Shaping a nanobody against a YD repeat-containing protein

The surface we are looking at belongs to a YD repeat-containing protein from Actinomycetes, or possibly one domain of it. Our binder, a nanobody, covers a helical stretch, part of a strand and the loop at the end of the chain, where acidic and hydrophobic side chains lie close together. All the structures and binding outcomes here are computed, and none is measured.

Here is the target: MEYRWRYQDEQGREVDTSGSDTFADQVDAEDWLSAHWPELRAAGVASVTLLHNESEVYGPMSLSPAD

And here is the starting nanobody: EVQLVESGGGLVQPGGSLRLSCAASGFTISSNYSIHWVRRAPGKGEELVARIFPSVGSTYYADSVKGRFTISADISKNTAYLQMNSLRVEDTAVYYCARGFLFAGIGGYIGDLDHWGQGTLVTVSS

Computed backbone of the complex, before any changes:
Amino acid sequence: MEYRWRYQDEQGREVDTSGSDTFADQVDAEDWLSAHWPELRAAGVASVTLLHNESEVYGPMSLSPAD
Amino acid sequence: EVQLVESGGGLVQPGGSLRLSCAASGFTISSNYSIHWVRRAPGKGEELVARIFPSVGSTYYADSVKGRFTISADISKNTAYLQMNSLRVEDTAVYYCARGFLFAGIGGYIGDLDHWGQGTLVTVSS
């Protein structure tokens, strides 16, 4: 039972970042994202989708500030 | 400019209820920002009470308030709310509304919250 992020670039293509992590619960995944989103953007990730056992929980959610 | 304005604080007896409001301007709460309620009790540091990420519907609650407090958002009014039920004396604090990018502030990093309101006082006393 694991959570993980699916990453997509600006064209919607899935991006594979090295060191993909899985998380035991949703809060840990969300906390990790808050700490690491700048690195994800630098690697070409434009949006993220939260998966739980490969089912979408929510997303895609943009890593670019709206305003 | 980004602004957050809290309201709804007051004096209430133990076991009572209050609803706090956080009116946002200068950004849309349905964007990729989260809205947090943080409280500061006398003689204590800041405690994250609840967080909502309205665009995806994600919520978080501190263990101290689970089952008693409910965070919500009305996107049409650009406003977040904290419904506080079964209030206890230890809930007495100044309650702040704050904004973070994505899930900033989770895990205790409230310094990553980039905009704060002025706070609203909640006093729970018999």

Residues are numbered sequentially along each chain, without an antibody scheme. At the outset, the binder's CDR1 meets the target's terminal loop, CDR2 reaches from helix to strand, and CDR3 lies across helix and loop. Each candidate is made from the best design so far, the incumbent, and compared with it.

We begin in CDR3, with tyrosine in place of Phe101 and glutamine in place of Ala104. Predicted binding is about the same, and the starting design stays. The tyrosine still rests against the target's Trp37 and Pro65, reaches Ala66, and adds hydrogen bonds to the backbone of Leu63 and Ser64. The glutamine keeps alanine's backbone hydrogen bond to target Ser34. Meanwhile the binder's Phe103 loses target Tyr58, and its Ile106 loses target Glu30, so gains and losses may cancel.

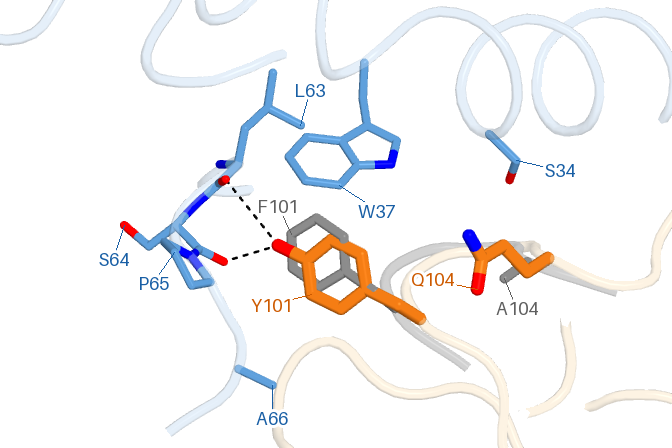
Tyrosine in place of Phe101 and glutamine in place of Ala104, near target Ser34, Trp37 and Pro65, with old side chains gray, new ones orange and target residues blue. Dashes in these pictures mark polar contacts in a single prediction; the text follows the consensus of the predictions, so the two can differ.

The next candidate has leucine in place of Phe53, in CDR2. It is favored by the calculation and becomes the incumbent. Both side chains lie against target Met61, and elsewhere the binder's Phe103 gives up its contact with target Tyr58. A smaller, more flexible group may fit the methionine more easily, though the contacts show no clear gain.

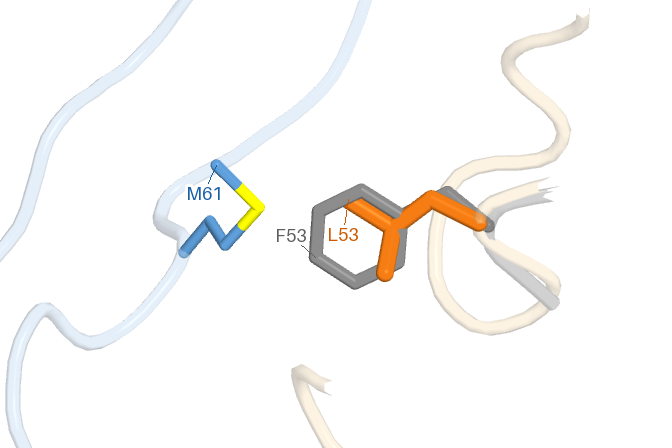
Leucine in place of Phe53, beside target Met61.

Staying in CDR2, we have asparagine in place of Ser58. This scores below the incumbent. The serine donates a hydrogen bond to target Glu30, and with asparagine the binder cannot be placed reliably. Perhaps the longer amide misses a geometry that suits the short hydroxyl.

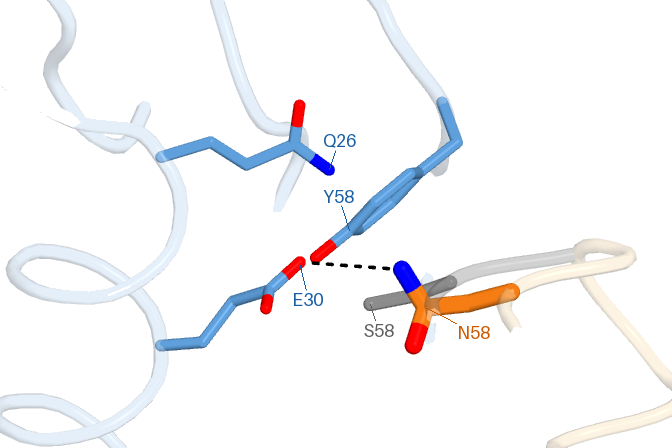
Asparagine in place of Ser58, with target Gln26, Glu30 and Tyr58.

Now take two CDR3 changes together, tryptophan in place of Phe103 and valine in place of Ile106. Predicted binding is weaker. In the incumbent, the phenylalanine sits among the target's Glu30, Leu33 and Met61, with a backbone hydrogen bond to Ser34, and the isoleucine leans on target Asp31. The new arrangement is uncertain. The larger ring could crowd its site, or the shorter valine could fall out of reach, and we cannot separate the two.

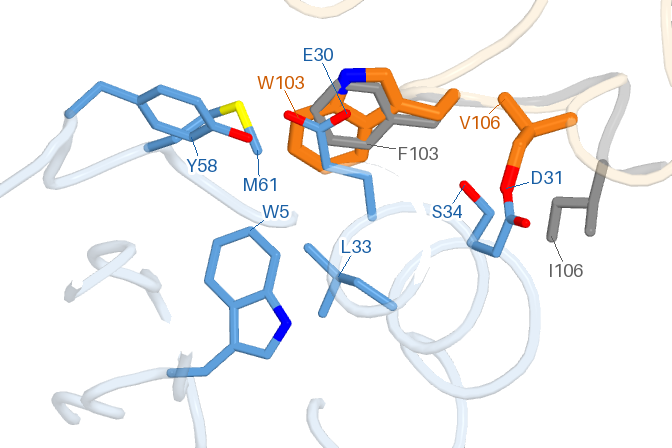
Tryptophan in place of Phe103 and valine in place of Ile106, with target residues including Glu30, Asp31, Leu33 and Met61.

Over in CDR1, a candidate carries phenylalanine in place of Asn32. The calculation disfavors it. Asparagine hydrogen bonds to the backbone of the target's Ser62 and Ser64, something a phenyl ring cannot do. That is a plausible cause, although there is no dependable model of the new contacts.

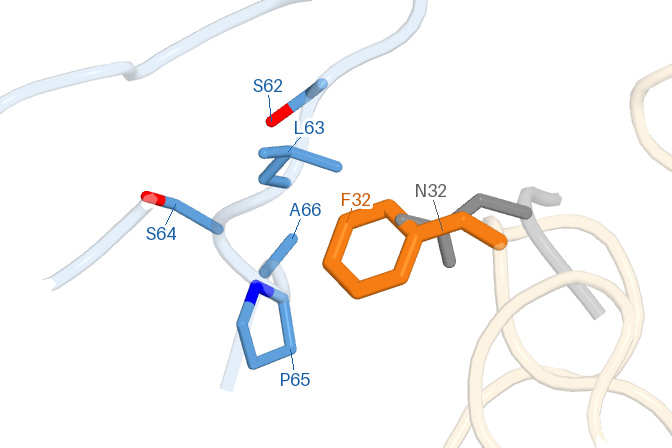
Phenylalanine in place of Asn32, alongside the target loop from Ser62 to Ala66.

Next come tyrosine in place of Ser31, in CDR1, and glutamate in place of Arg51, in CDR2. The pair scores far below the incumbent. The serine only grazes target Ala66, whereas the arginine forms a salt bridge with target Glu30. No trustworthy pose emerges for the candidate. Turning that attraction into a repulsion is the likelier explanation, but neither change is tested alone.

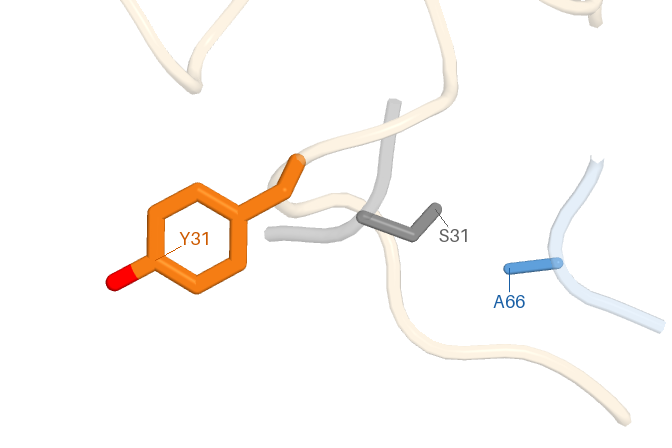
Tyrosine in place of Ser31 near target Ala66, with the candidate laid onto the earlier design's pose.

Consider isoleucine in place of Val56, in CDR2. Predicted binding is weaker. Valine touches both Tyr58 and Met61 of the target, and isoleucine is just one carbon larger. Space may be tight there, but the candidate's placement is too doubtful to tell.

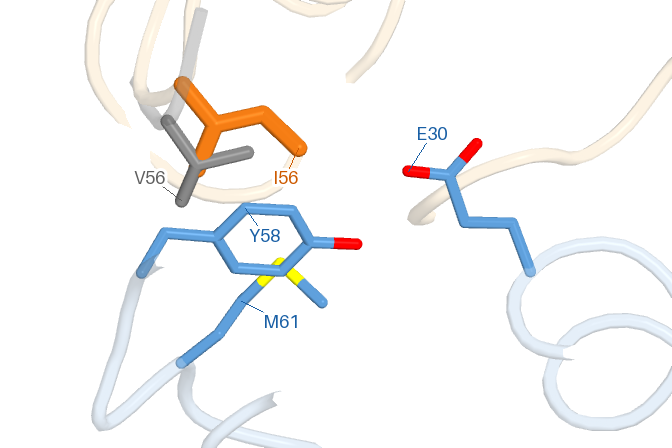
Isoleucine in place of Val56, with target Glu30, Tyr58 and Met61.

Back in CDR3, we have leucine in place of Phe101. This one is disfavored by the calculation. The phenylalanine spans the target's Trp37 and its loop residues Leu63, Ser64 and Pro65, while the leucine's contacts remain unresolved. Since the earlier candidate with tyrosine holds level, the site seems to prefer a broad aromatic face, a natural partner for tryptophan and proline.

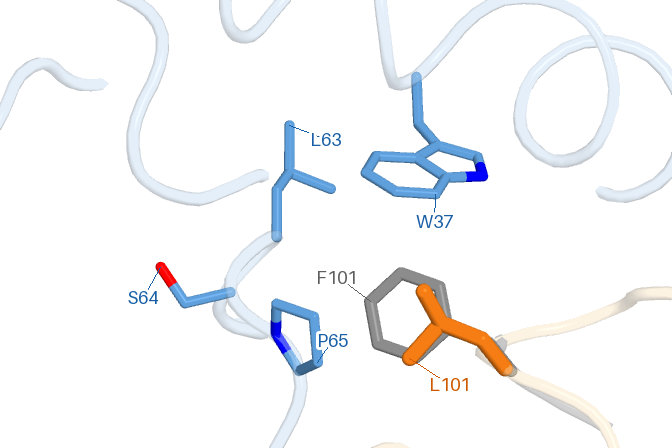
Leucine in place of Phe101, with target Trp37, Leu63, Ser64 and Pro65.

Another candidate combines serine in place of Thr28, in CDR1, with glycine in place of Leu102, in CDR3. It scores below the incumbent. The threonine has no lasting contact with the target, but the leucine nestles against its Trp37 and Met61. Glycine removes that hydrophobic side chain and can loosen a loop, which makes it the main suspect, though the prediction offers no firm pose to check.

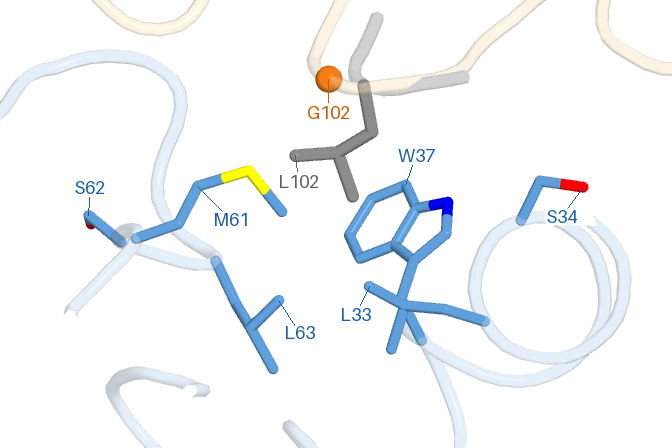
Glycine in place of Leu102, with target residues including Leu33, Trp37, Met61 and Leu63.

Now we have glutamate in place of Gly107 and asparagine in place of Tyr109, both in CDR3. Predicted binding is stronger, and both changes are carried forward. Neither old residue has a steady contact with the target, and nor does the new asparagine. The glutamate ends up near target Asp31, where like charges should repel. The contacts do not explain this result, and neither change can claim it alone.

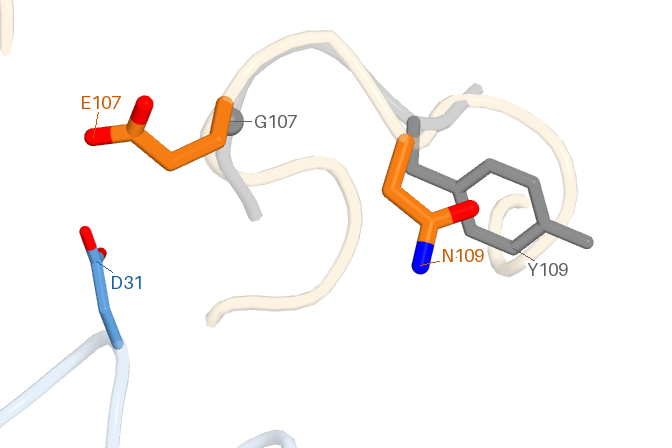
Glutamate in place of Gly107 and asparagine in place of Tyr109, with target Asp31.

The following candidate puts leucine in place of Ser55, in CDR2. It scores above the incumbent and takes over. Where serine has no consistent partner, leucine just brushes target Met61, and the binder's Asn32 now meets that methionine too. A little more hydrophobic cover around it may be what helps.

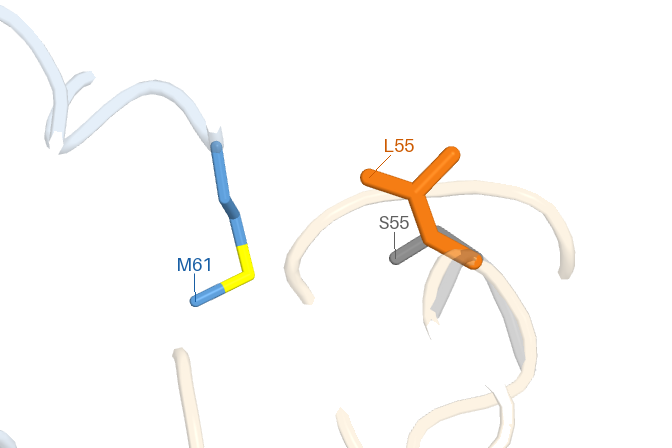
Leucine in place of Ser55, beside target Met61.

Here is serine in place of Thr28 on its own. The calculation sees little difference, so the incumbent stays. Neither side chain holds a contact with the target, although the binder's Ala104 picks up a backbone hydrogen bond to target Ser34. This supports the idea that losing Leu102 is the costly part of the earlier pair.

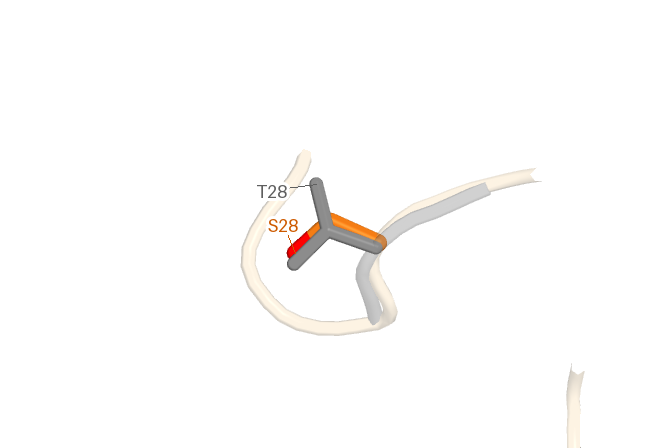
Serine in place of Thr28, with no target residue close enough to be drawn.

We return to CDR3 with isoleucine in place of Phe101. Predicted binding is far weaker. Isoleucine keeps target Trp37 but lets go of Leu63, Ser64 and Pro65, and the neighboring Leu102 of the binder also loses target Leu63. Farther off, binder Asn32 trades target Met61 for Pro65, while binder Val56 gains the methionine. As with leucine, an aliphatic side chain appears to be a poor substitute for a ring that bridges helix and loop.

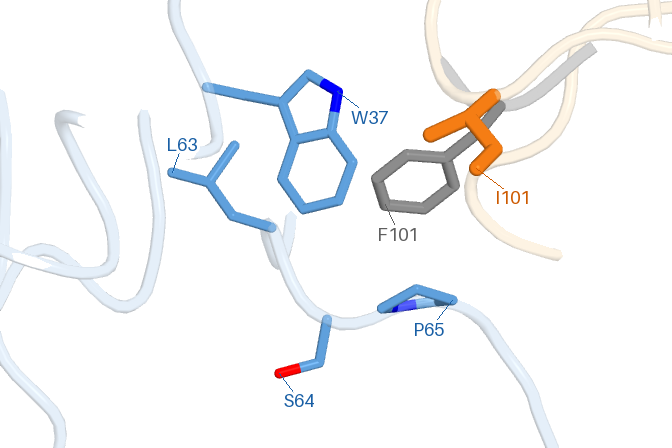
Isoleucine in place of Phe101, with target Trp37, Leu63, Ser64 and Pro65.

Next are phenylalanine in place of Tyr33, in CDR1, and alanine in place of Pro54, in CDR2. The calculation favors this candidate, and it becomes the incumbent. The tyrosine touches only target Ala66, while the phenylalanine lies along Pro65, Ala66 and Asp67. Position 54 has no steady contact before or after. Elsewhere, binder Val56 gains target Met61, and the backbone of binder Ala104 bonds to target Ser34. Dropping the hydroxyl may let the ring settle, or removing proline may relax CDR2, so the credit stays with the pair.

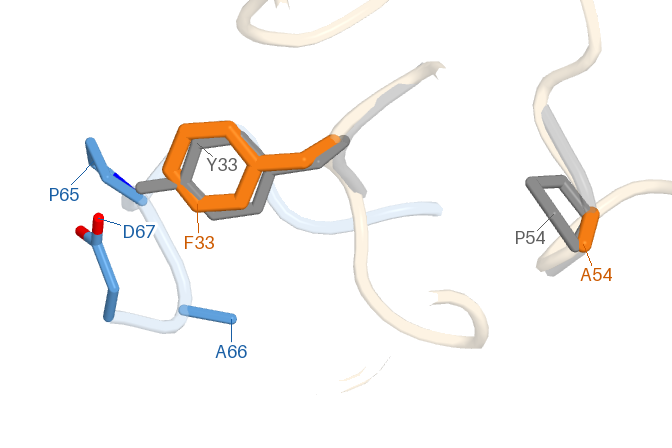
Phenylalanine in place of Tyr33 and alanine in place of Pro54, with target Pro65, Ala66 and Asp67.

Next door in CDR1, a candidate has serine in place of Asn32. It scores far below the incumbent. By now the asparagine hydrogen bonds to the target backbone at Ser62, Ser64 and Ala66, and serine keeps only Ser62. In CDR2, Arg51 and Ser58 both lose their hold on target Glu30, and Val56 loses target Met61. Together with the phenylalanine result, this suggests that the amide has both the reach and the polarity to secure the loop, and may help seat the whole binder.

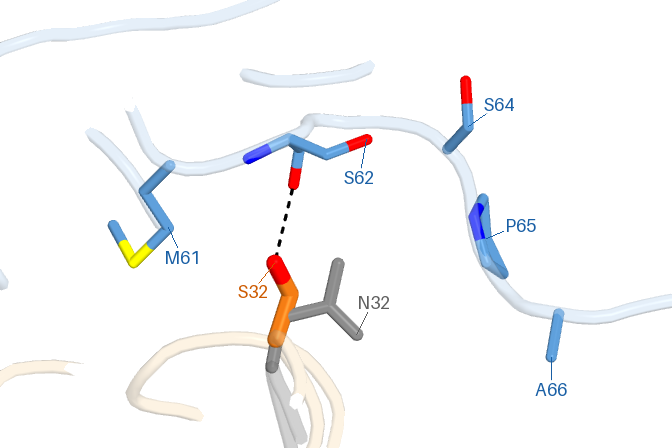
Serine in place of Asn32, with target Met61, Ser62, Ser64, Pro65 and Ala66.

Now take glutamine in place of Ile106, in CDR3. Predicted binding comes out weaker. Isoleucine simply rests against target Asp31. Glutamine keeps that contact and adds hydrogen bonds to the aspartate and to the backbone of target Val27, so the contacts alone do not account for the result. One possibility is that the new bonds fail to repay the cost of taking water away from the polar groups.

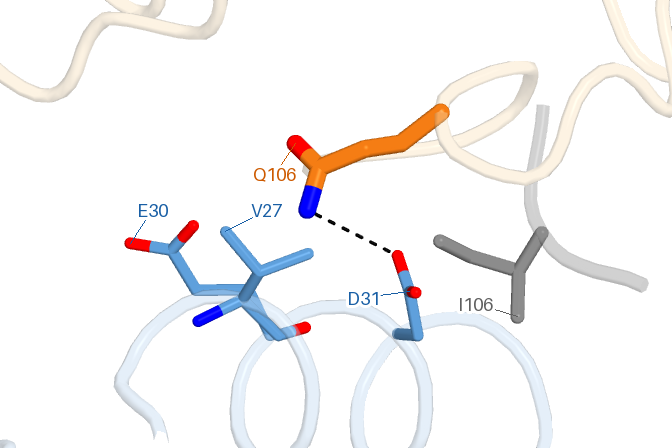
Glutamine in place of Ile106 near target Val27, Glu30 and Asp31, with the old binder laid onto the new pose.

Isoleucine in place of Val56 comes up again, on the present incumbent. It is strongly disfavored by the calculation. Like valine, it contacts the target's Tyr58 and Met61, but the binder loses the hydrogen bond from Ser58 to target Glu30, the contact of Tyr60 with target Val27, and that of Leu102 with target Leu63. The extra bulk may nudge the binder out of position, which would fit both tests of this change.

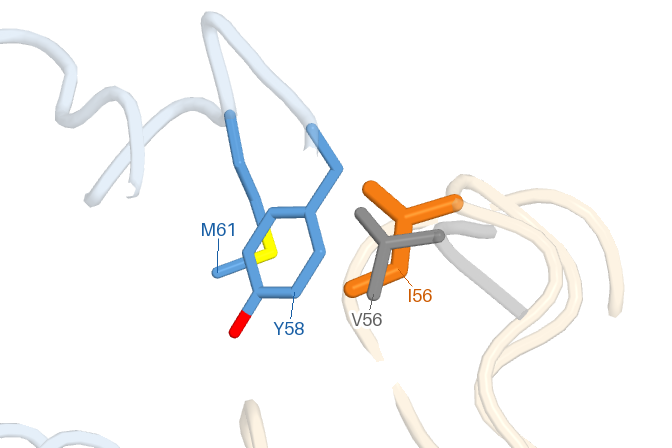
Isoleucine in place of Val56, with target Tyr58 and Met61.

That leaves the incumbent as the best design overall, with predicted binding far stronger than at the start. Its sequence is: EVQLVESGGGLVQPGGSLRLSCAASGFTISSNFSIHWVRRAPGKGEELVARILALVGSTYYADSVKGRFTISADISKNTAYLQMNSLRVEDTAVYYCARGFLFAGIEGNIGDLDHWGQGTLVTVSS

It carries phenylalanine in place of Tyr33, leucine in place of Phe53, alanine in place of Pro54, leucine in place of Ser55, glutamate in place of Gly107 and asparagine in place of Tyr109. Its interface is modelled with confidence.

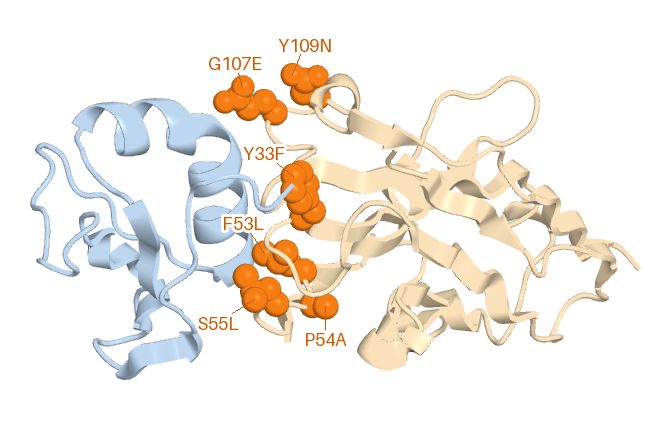
The whole final complex, with the target pale blue, the binder pale orange and the side chains that differ from the start as orange spheres.

So what does this target want from a binder? Along its terminal loop, the predictions favor asparagine at binder position 32 to hydrogen bond with the backbone, and an aromatic ring at 101 to reach from that loop to target Trp37. Phenylalanine at 33 is favored in company with alanine at 54. Around target Met61, they favor hydrophobic side chains of moderate size: leucines at binder positions 53, 55 and 102, and valine at 56.

For the target's acidic residues, the best model uses the binder's Arg51 against Glu30 and Asp31, its Ser58 against Glu30, and its Arg99 against Asp67. The binder's Tyr60, Phe103 and Ile106 cover the helix, while its backbone at 103 and 104 bonds to target Ser34. Glutamate at 107 with asparagine at 109 is also favored, for reasons that remain unclear.

The predictions argue against an aliphatic residue at 101, serine or phenylalanine at 32, longer side chains at 56 or 58, and glutamine at 106. Less directly, from paired changes, they caution against reversing the charge at 51, stripping the side chain from 102, or enlarging 103 while shortening 106.